Engineer: What is the starting design, and how does it sit on its target?

The target, a NUDIX hydrolase from Alphaproteobacteria: MLNFSRIRQSGILPFRVQDGELWVLLVTSLETQRWIVPKGRLEPGLTARESAEYEAFEEAGVAGRLETASIGSYRYKKRPEKGGAWCLVRVFPMGVEREFDEYPHAGLRTRKWMPIAEAAKTVDDAELGELILKFGESRGESI

The starting nanobody: QVQLQESGGGLVQPGGSLRLSCAASGTLADMYLLGWYRQAPGKERELVASIFDSGTALYAESVEGRFTISRDNVKNTLYLQMNSLKPEDTAMYYCRDEQTSSWGQGTQVTVSS

Backbone model:
């Protein structure tokens, strides 16, 4: 019954391979500066992938090759002052090809490239950390 | 910084067509993501269509199949072709450079029987 109250979101895991090492890009949330992936609510008329691509540019200033398959989903609960609803975020990997210095949320969010293991420890949501580790393992990372 | 100017709005009957233009002061080819938005009286401004520099276009469900966004880098102009217009398409239409968050002044589209 209460599971019908979940808010559905799309997210993107931007990644880069540099010198054989897998790096991912995280951003901070606007109000609490928590480390998250770029994400937002599904817009009417857009697919989850299209929403994620838009959010990648808006929130993190990145573009590239968005993969067709999601790596999974994670849950988090909004703070009580924001309604306290559960959100379900479906996450798509993006092989980053361009990184912009000017984009809508530049100066509002911090973005940071991290190795898989560091990124997994840095995110506040444990299920997101597990997704990041799973992504790394699927790409041959032993860290 | 980028200056945008819309034109091509007007009064049209239901089922009619209009083509909106957005002239840019900068080089359109260098702009990663451009969009058309609209605002009807008493409503919030909403995304109508977007086009990436690759030519990939995204459309709001309410206009898909009727509207076509395009860009002409030679004329340095963004377009919105609007076909099969309905009264609910009545709004002020704005173009936007998504990278700089620059807006045009808007052009009015009125669909009236």
């Amino acid at each position: 019954m209460l599971n019908f109250s979940r808010i559905r979101q799309s997210g993107i895991l931007p990644f880069r391979v540099q010198d054989g090492e897998l790096w991912v890009l995280l951003v901070t949330s606007l109000e609490t500066q928590r480390w998250i992936v770029p994400k937002g609510r599904l817009e009417p008329g857009l697919t989850a992938r299209e929403s994620a691509e838009y959010e990648a540019f808006e929130e993190a200033g990145v573009a590239g090759r968005l993969e067709t398959a999601s790596i999974g989903s994670y849950r988090y609960k909004k703070r009580p002052e924001k309604g306290g609803a559960w959100c379900l975020v479906r996450v798509f990997p993006m092989g980053v090809e361009r990184e912009f210095d000017e984009y809508p949320h530049a100066g509002l969010r911090t973005r940071k490239w991290m190795p898989i293991a560091e990124a997994a420890k840095t995110v506040d949501d444990a299920e997101l950390g597990e997704l990041i580790l799973k992504f790394g393992e699927s790409r041959g990372e032993s860290i | 910084q980028v200056q945008l100017q819309e034109s091509g709005g007007g009064l049209v009957q239901p089922g009619g067509s209009l083509r909106l233009s957005c002239a840019a002061s900068g080089t359109l080819a260098d702009m990663y993501l451009l969009g058309w938005y609209r605002q009807a009286p008493g409503k919030e401004r909403e995304l109508v269509a977007s086009i990436f520099d690759s030519g990939t276009a995204l459309y709001a469900e309410s206009v898909e199949g009727r509207f076509t966004i395009s860009r002409d880098n030679v004329k340095n102009t963004l377009y919105l072709q609007m076909n099969s217009l309905k009264p609910e398409d009545t709004a002020m239409y704005y173009c936007r450079d998504e990278q700089t968050s620059s807006w045009g002044q808007g052009t009015q589209v009125t669909v009236s029987s």

Analyst: It has no reliably predicted position on the target. All structures and binding outcomes here are computed, not measured. Residues are numbered sequentially along each chain, without an antibody numbering scheme.

Engineer: What's the binding verdict on A57->T + E98->W?

Analyst: No real change is predicted. Adding a hydroxyl in CDR2 and swapping an acid for a large aromatic in CDR3 leaves the nanobody just as unsettled. We keep the starting design.

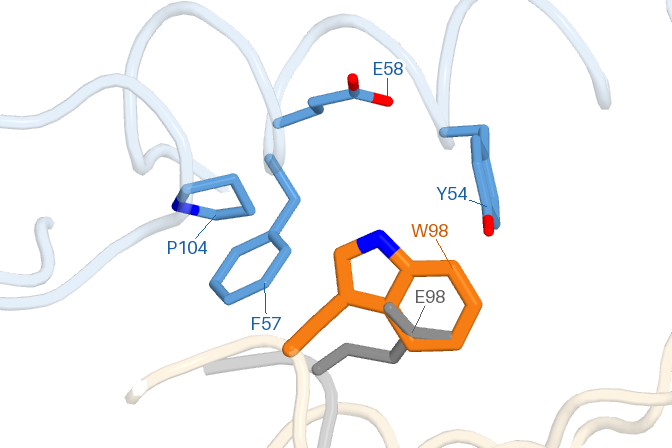
Binder E98->W near target Y54, F57, E58 and P104, with the old side chain gray, the new one orange and target residues blue. Only one of the repeated predictions is pictured each time, with dashes for its possible hydrogen bonds; a bond that most other predictions lack is treated as absent in the text.

Engineer: Would T56->R make a stronger or a weaker candidate?

Analyst: Stronger, the model suggests. A definite pose appears, with the new CDR2 arginine forming a salt bridge to E53 on a target helix. Its length and positive charge probably supply an anchor that threonine cannot. This becomes the best design so far.

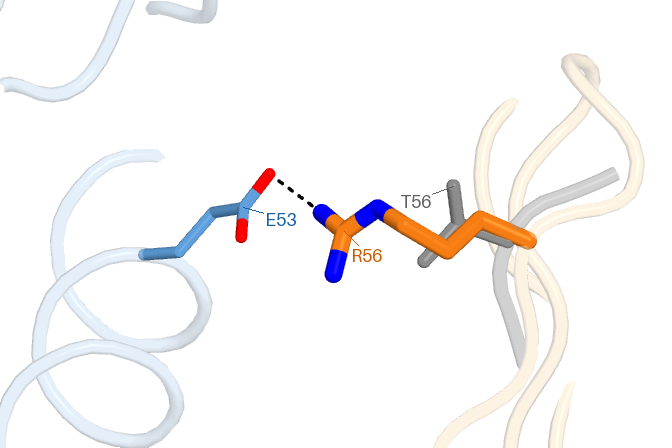
Binder T56->R with target E53.

Engineer: Tell me plainly whether L33->M + Q99->Y helps or harms binding.

Analyst: It harms predicted binding badly, and the pose becomes uncertain. In the best design so far, L33 in CDR1 rests on target Y54 and F57. Q99 in CDR3 touches target F57 and E102 and hydrogen-bonds to the latter's backbone. Tyrosine may be too bulky there, but either replacement could be responsible.

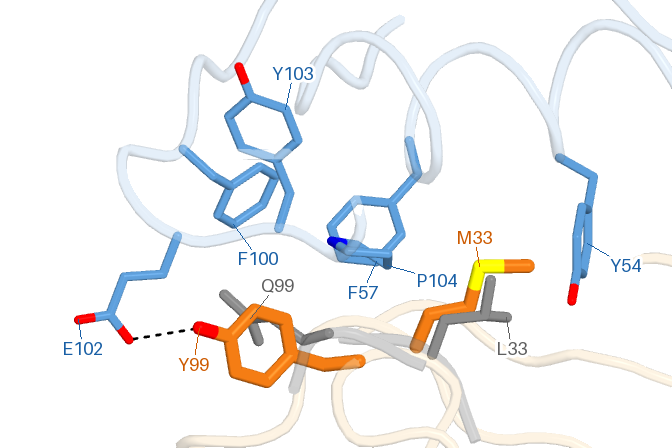
Binder L33->M + Q99->Y among target Y54, F57, F100 and E102.

Engineer: What is the expected affinity change for L58->W + E98->H?

Analyst: A large predicted decrease, with no dependable pose. L58 in CDR2 lies against target L46, E50 and Y54, and binder E98 hydrogen-bonds to that same tyrosine. The new rings might crowd this patch or disrupt the bond.

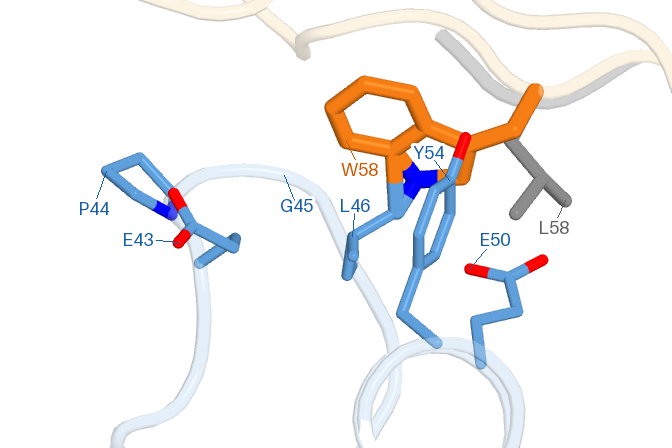
Binder L58->W beside target L46, E50 and Y54.

Engineer: What's the verdict on S50->D + F52->M + L58->M?

Analyst: Much weaker predicted binding, and no clear placement. These CDR2 replacements disturb S50's hydrogen bond to target Y54, F52's packing on target E53 and L58's patch all at once. Aspartate also brings negative charge toward an acidic helix, which may contribute.

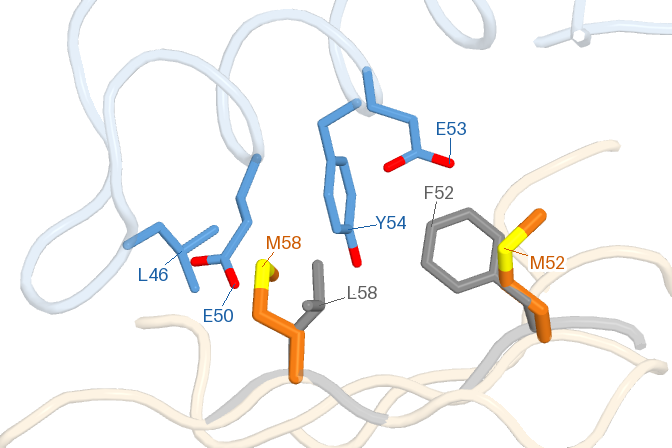
Binder F52->M and L58->M, overlaid on the earlier pose, with target L46, E50, E53 and Y54.

Engineer: Is Y32->L + S50->T a stronger or a weaker candidate?

Analyst: Far weaker in the prediction, which loses the pose. Y32 in CDR1 spans target F57, A63, R98 and F100, bridging helix, strands and loop. Leucine probably cannot cover that surface, though threonine's extra methyl could also upset the hydrogen bond from binder position 50.

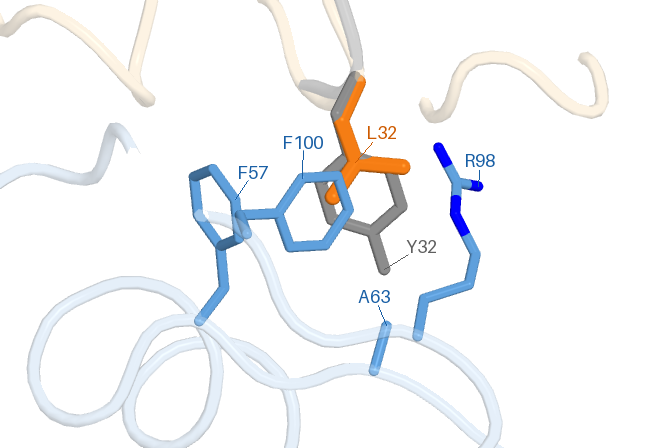
Binder Y32->L, overlaid on the earlier pose, with target F57, A63, R98 and F100.

Engineer: Does F52->D + R56->I + T100->I help or harm?

Analyst: It does heavy harm to modelled binding, leaving no stable placement. Isoleucine cannot keep R56's salt bridge to target E53, and aspartate puts a like charge where F52 meets that glutamate. Binder T100 only grazes target E102, so I suspect the other two more.

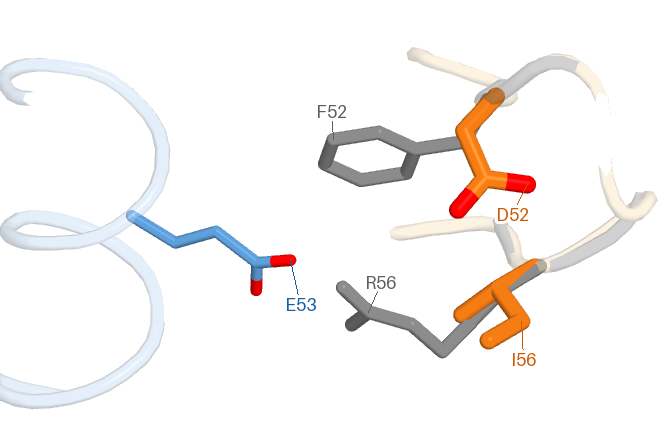
Binder F52->D and R56->I, overlaid on the earlier pose, with target E53.

Engineer: What affinity change should we expect from Y32->I alone?

Analyst: A steep predicted decrease. This single replacement is enough to unsettle the pose. Isoleucine is hydrophobic but short and branched, so the patch around target F57 and F100 seems to need tyrosine's reach and flat ring.

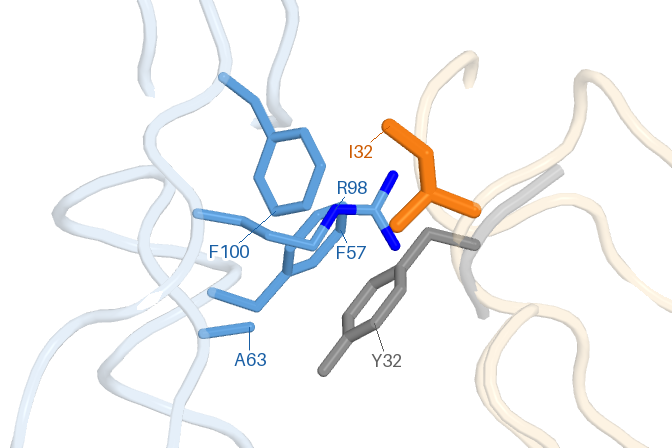
Binder Y32->I with target F57, A63, R98 and F100.

Engineer: And the verdict on D30->S + T100->S?

Analyst: Favorable, with stronger binding predicted. Position 30 in CDR1 has no consistent target contact before or after, and position 100 in CDR3 gives up its faint touch on target E102. The contacts don't explain the gain. Both serines carry forward with R56 in the best design so far.

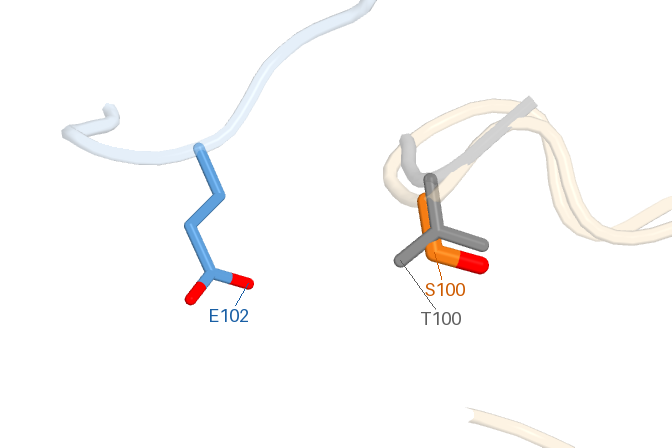
Binder T100->S near target E102.

Engineer: Would L33->F + S50->T be stronger or weaker?

Analyst: Much weaker, by prediction, with the placement lost. Binder L33 and S50 both now lean on target Y54. Enlarging both may leave too little room for its ring.

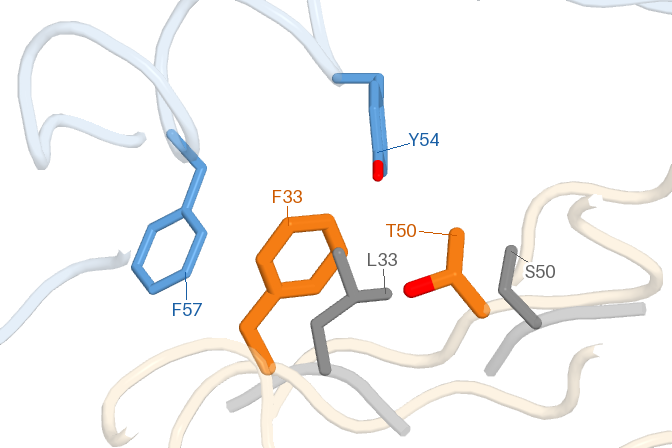
Binder L33->F + S50->T beside target Y54 and F57.

Engineer: Plainly, does L33->A + F52->Y + Y59->P help or harm?

Analyst: It harms predicted binding severely, and no pose holds. Alanine removes most of the side chain meeting target Y54, while tyrosine adds a hydroxyl near target E53. Y59 in CDR2 only brushes target G45 and L46, but proline could distort the backbone. Their effects cannot be separated.

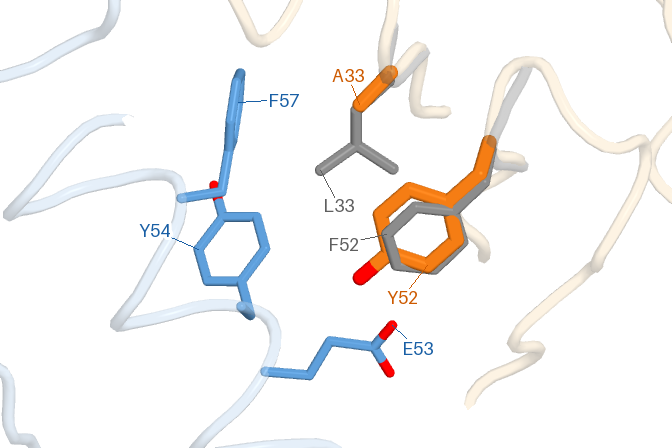
Binder L33->A and F52->Y with target E53, Y54 and F57.

Engineer: What is the expected change for Y32->P + F52->D + D53->S?

Analyst: A large drop in computed affinity, without a credible pose. Both aromatic contacts are removed, along with the salt bridge from D53 in CDR2 to target R98. Losing Y32 might be enough by itself.

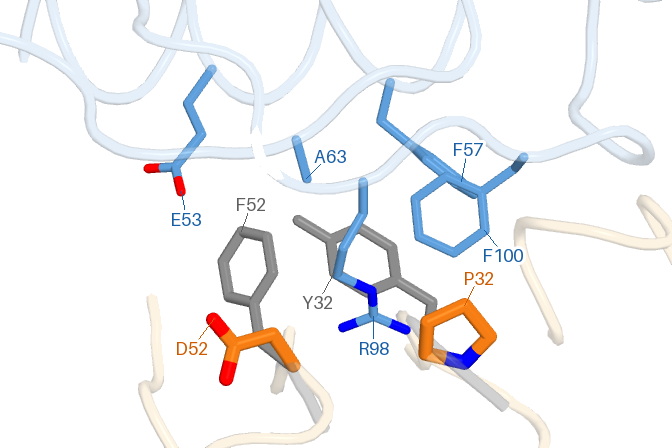
Binder Y32->P and F52->D, overlaid on the earlier pose, with target E53, F57, A63, R98 and F100.

Engineer: What's the binding verdict on L58->V + Q99->W?

Analyst: Strongly unfavorable in the model, with the position left uncertain. Valine may fall short of target L46 and Y54. Tryptophan, like tyrosine earlier, substitutes a bulky ring for the amide that bonds to target E102's backbone.

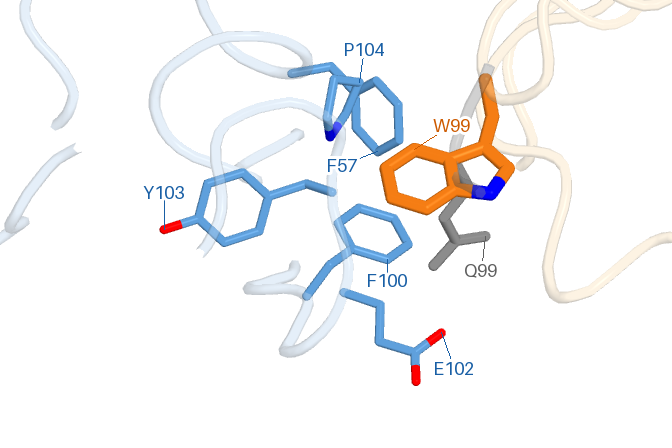
Binder Q99->W among target F57, F100, E102, Y103 and P104.

Engineer: Is D53->N + E98->F stronger or weaker?

Analyst: Far weaker, the prediction says, and it fails to settle. Asparagine keeps D53's size but drops the charge that pairs with target R98. Phenylalanine cannot make binder E98's hydrogen bond to target Y54. Either loss could matter.

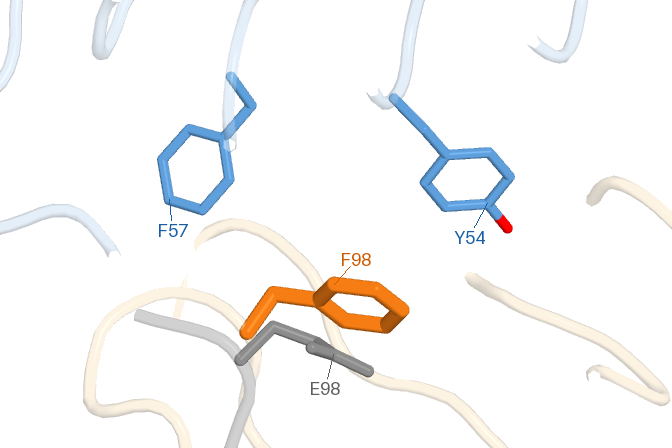
Binder E98->F beside target Y54 and F57.

Engineer: Does S50->N + L58->K + Q99->N help or harm?

Analyst: It helps predicted binding greatly. Where serine only packs on target Y54, N50 also hydrogen-bonds to it. K58 keeps leucine's contacts with target L46 and Y54, gives up E50, and gains a salt bridge to E43 in a target loop. Lysine suits that spot, presumably, by combining a greasy stem with a charged tip.

The shorter N99 retains glutamine's contacts and adds a backbone-to-backbone hydrogen bond with target Y103. Elsewhere, binder S30 now meets target F100, binder F52 meets Y54, and binder E98 meets F57. No single replacement can take the credit, and all three enter the best design so far.

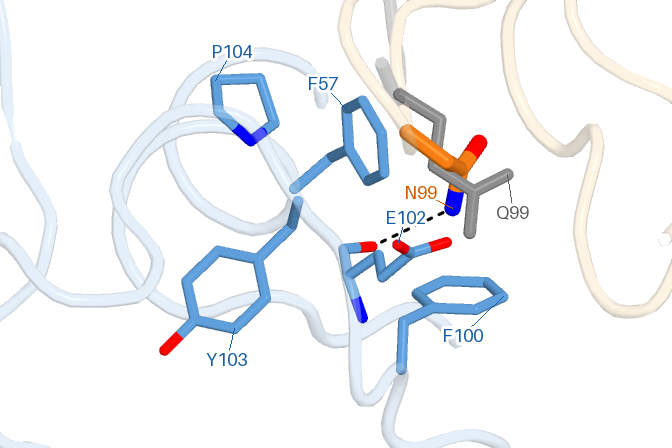
Binder Q99->N among target F57, F100, E102, Y103 and P104.

Engineer: What affinity change is expected for L33->I?

Analyst: A large predicted decrease. Isoleucine still touches target Y54 and F57, as leucine does, but binder N50 loses its hydrogen bond and packing with Y54, and binder S30 leaves target F100. Branching nearer the backbone may shift the fit enough to cost those contacts.

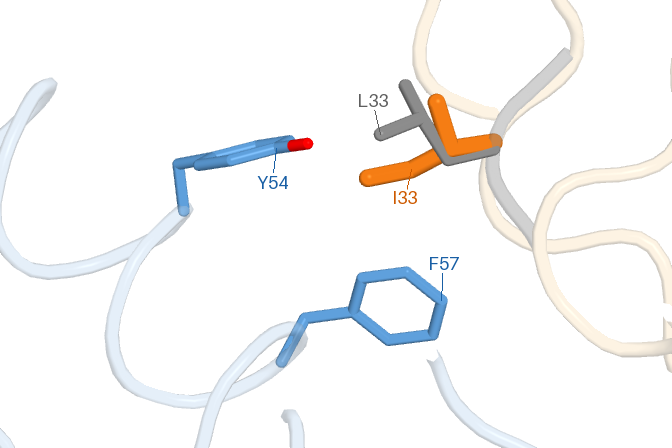
Binder L33->I against target Y54 and F57.

Engineer: What's the verdict on Y32->F + L33->F + N50->R?

Analyst: Much weaker modelled binding, with no trustworthy pose. Position 32 keeps its ring but loses the hydroxyl, while larger side chains replace L33 and N50 against target Y54. Crowding is plausible, so this doesn't establish whether the hydroxyl matters.

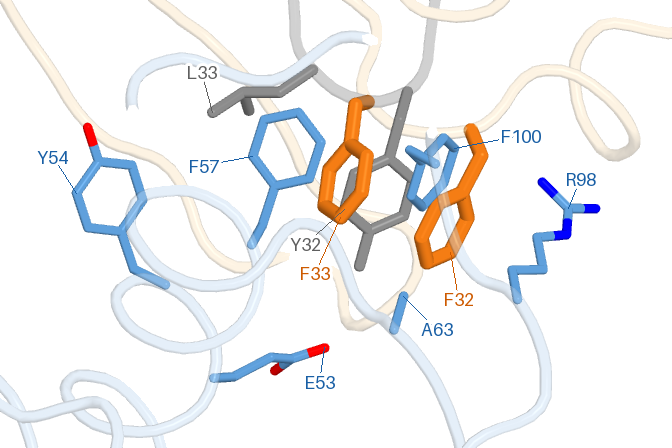
Binder Y32->F and L33->F with target Y54, F57, A63, R98 and F100.

Engineer: Would Y32->Q + F52->D + E98->L be stronger or weaker?

Analyst: Far weaker, as predicted, and the pose dissolves. Polar side chains replace the binder rings lying on target F57, F100 and Y54, probably sacrificing that packing. Leucine also alters binder E98's contact with F57, to unknown effect.

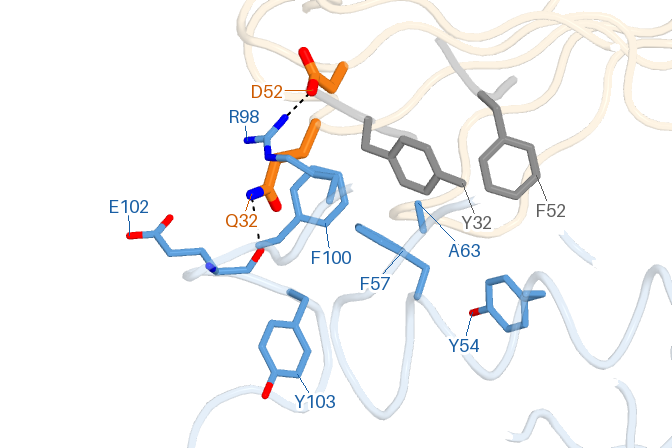
Binder Y32->Q and F52->D with target Y54, F57, A63, R98 and F100.

Engineer: Which design comes out best overall?

Analyst: The one carrying D30->S + S50->N + T56->R + L58->K + Q99->N + T100->S. It has a confidently modelled interface and far better predicted binding than the start.

Its sequence: QVQLQESGGGLVQPGGSLRLSCAASGTLASMYLLGWYRQAPGKERELVANIFDSGRAKYAESVEGRFTISRDNVKNTLYLQMNSLKPEDTAMYYCRDENSSSWGQGTQVTVSS

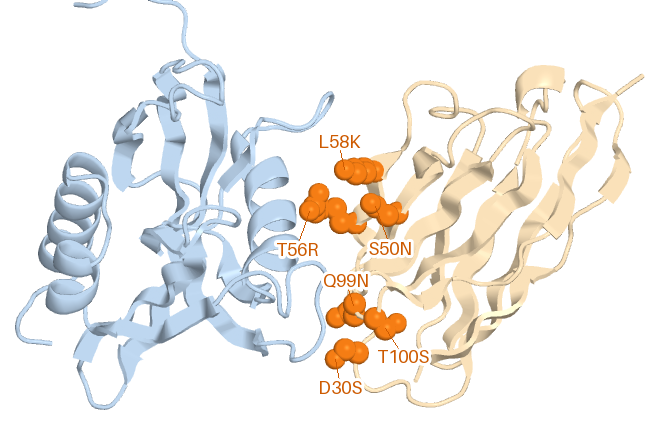
The final complex, with the target pale blue, the binder pale orange and side chains that differ from the start as orange spheres.

Engineer: So what does this target want from a binder?

Analyst: The predictions favor close packing on its helical Y54 and F57, surrounded by complementary charges. On the binder, that means tyrosine at 32, leucine at 33 and phenylalanine at 52. Positive R56 and K58 pair with target E53 and E43, and negative D53 with target R98. Compact amides at binder 50 and 99 hydrogen-bond to target Y54 and the loop backbone around E102.

The clearest single-replacement evidence supports R56, Y32 and L33, where even isoleucine is a poor substitute for leucine. On the less certain evidence of combined replacements, the predictions disfavor acids at binder 50 or 52, bulky rings at 33, 58 or 99, and removing the charges that form the salt bridges.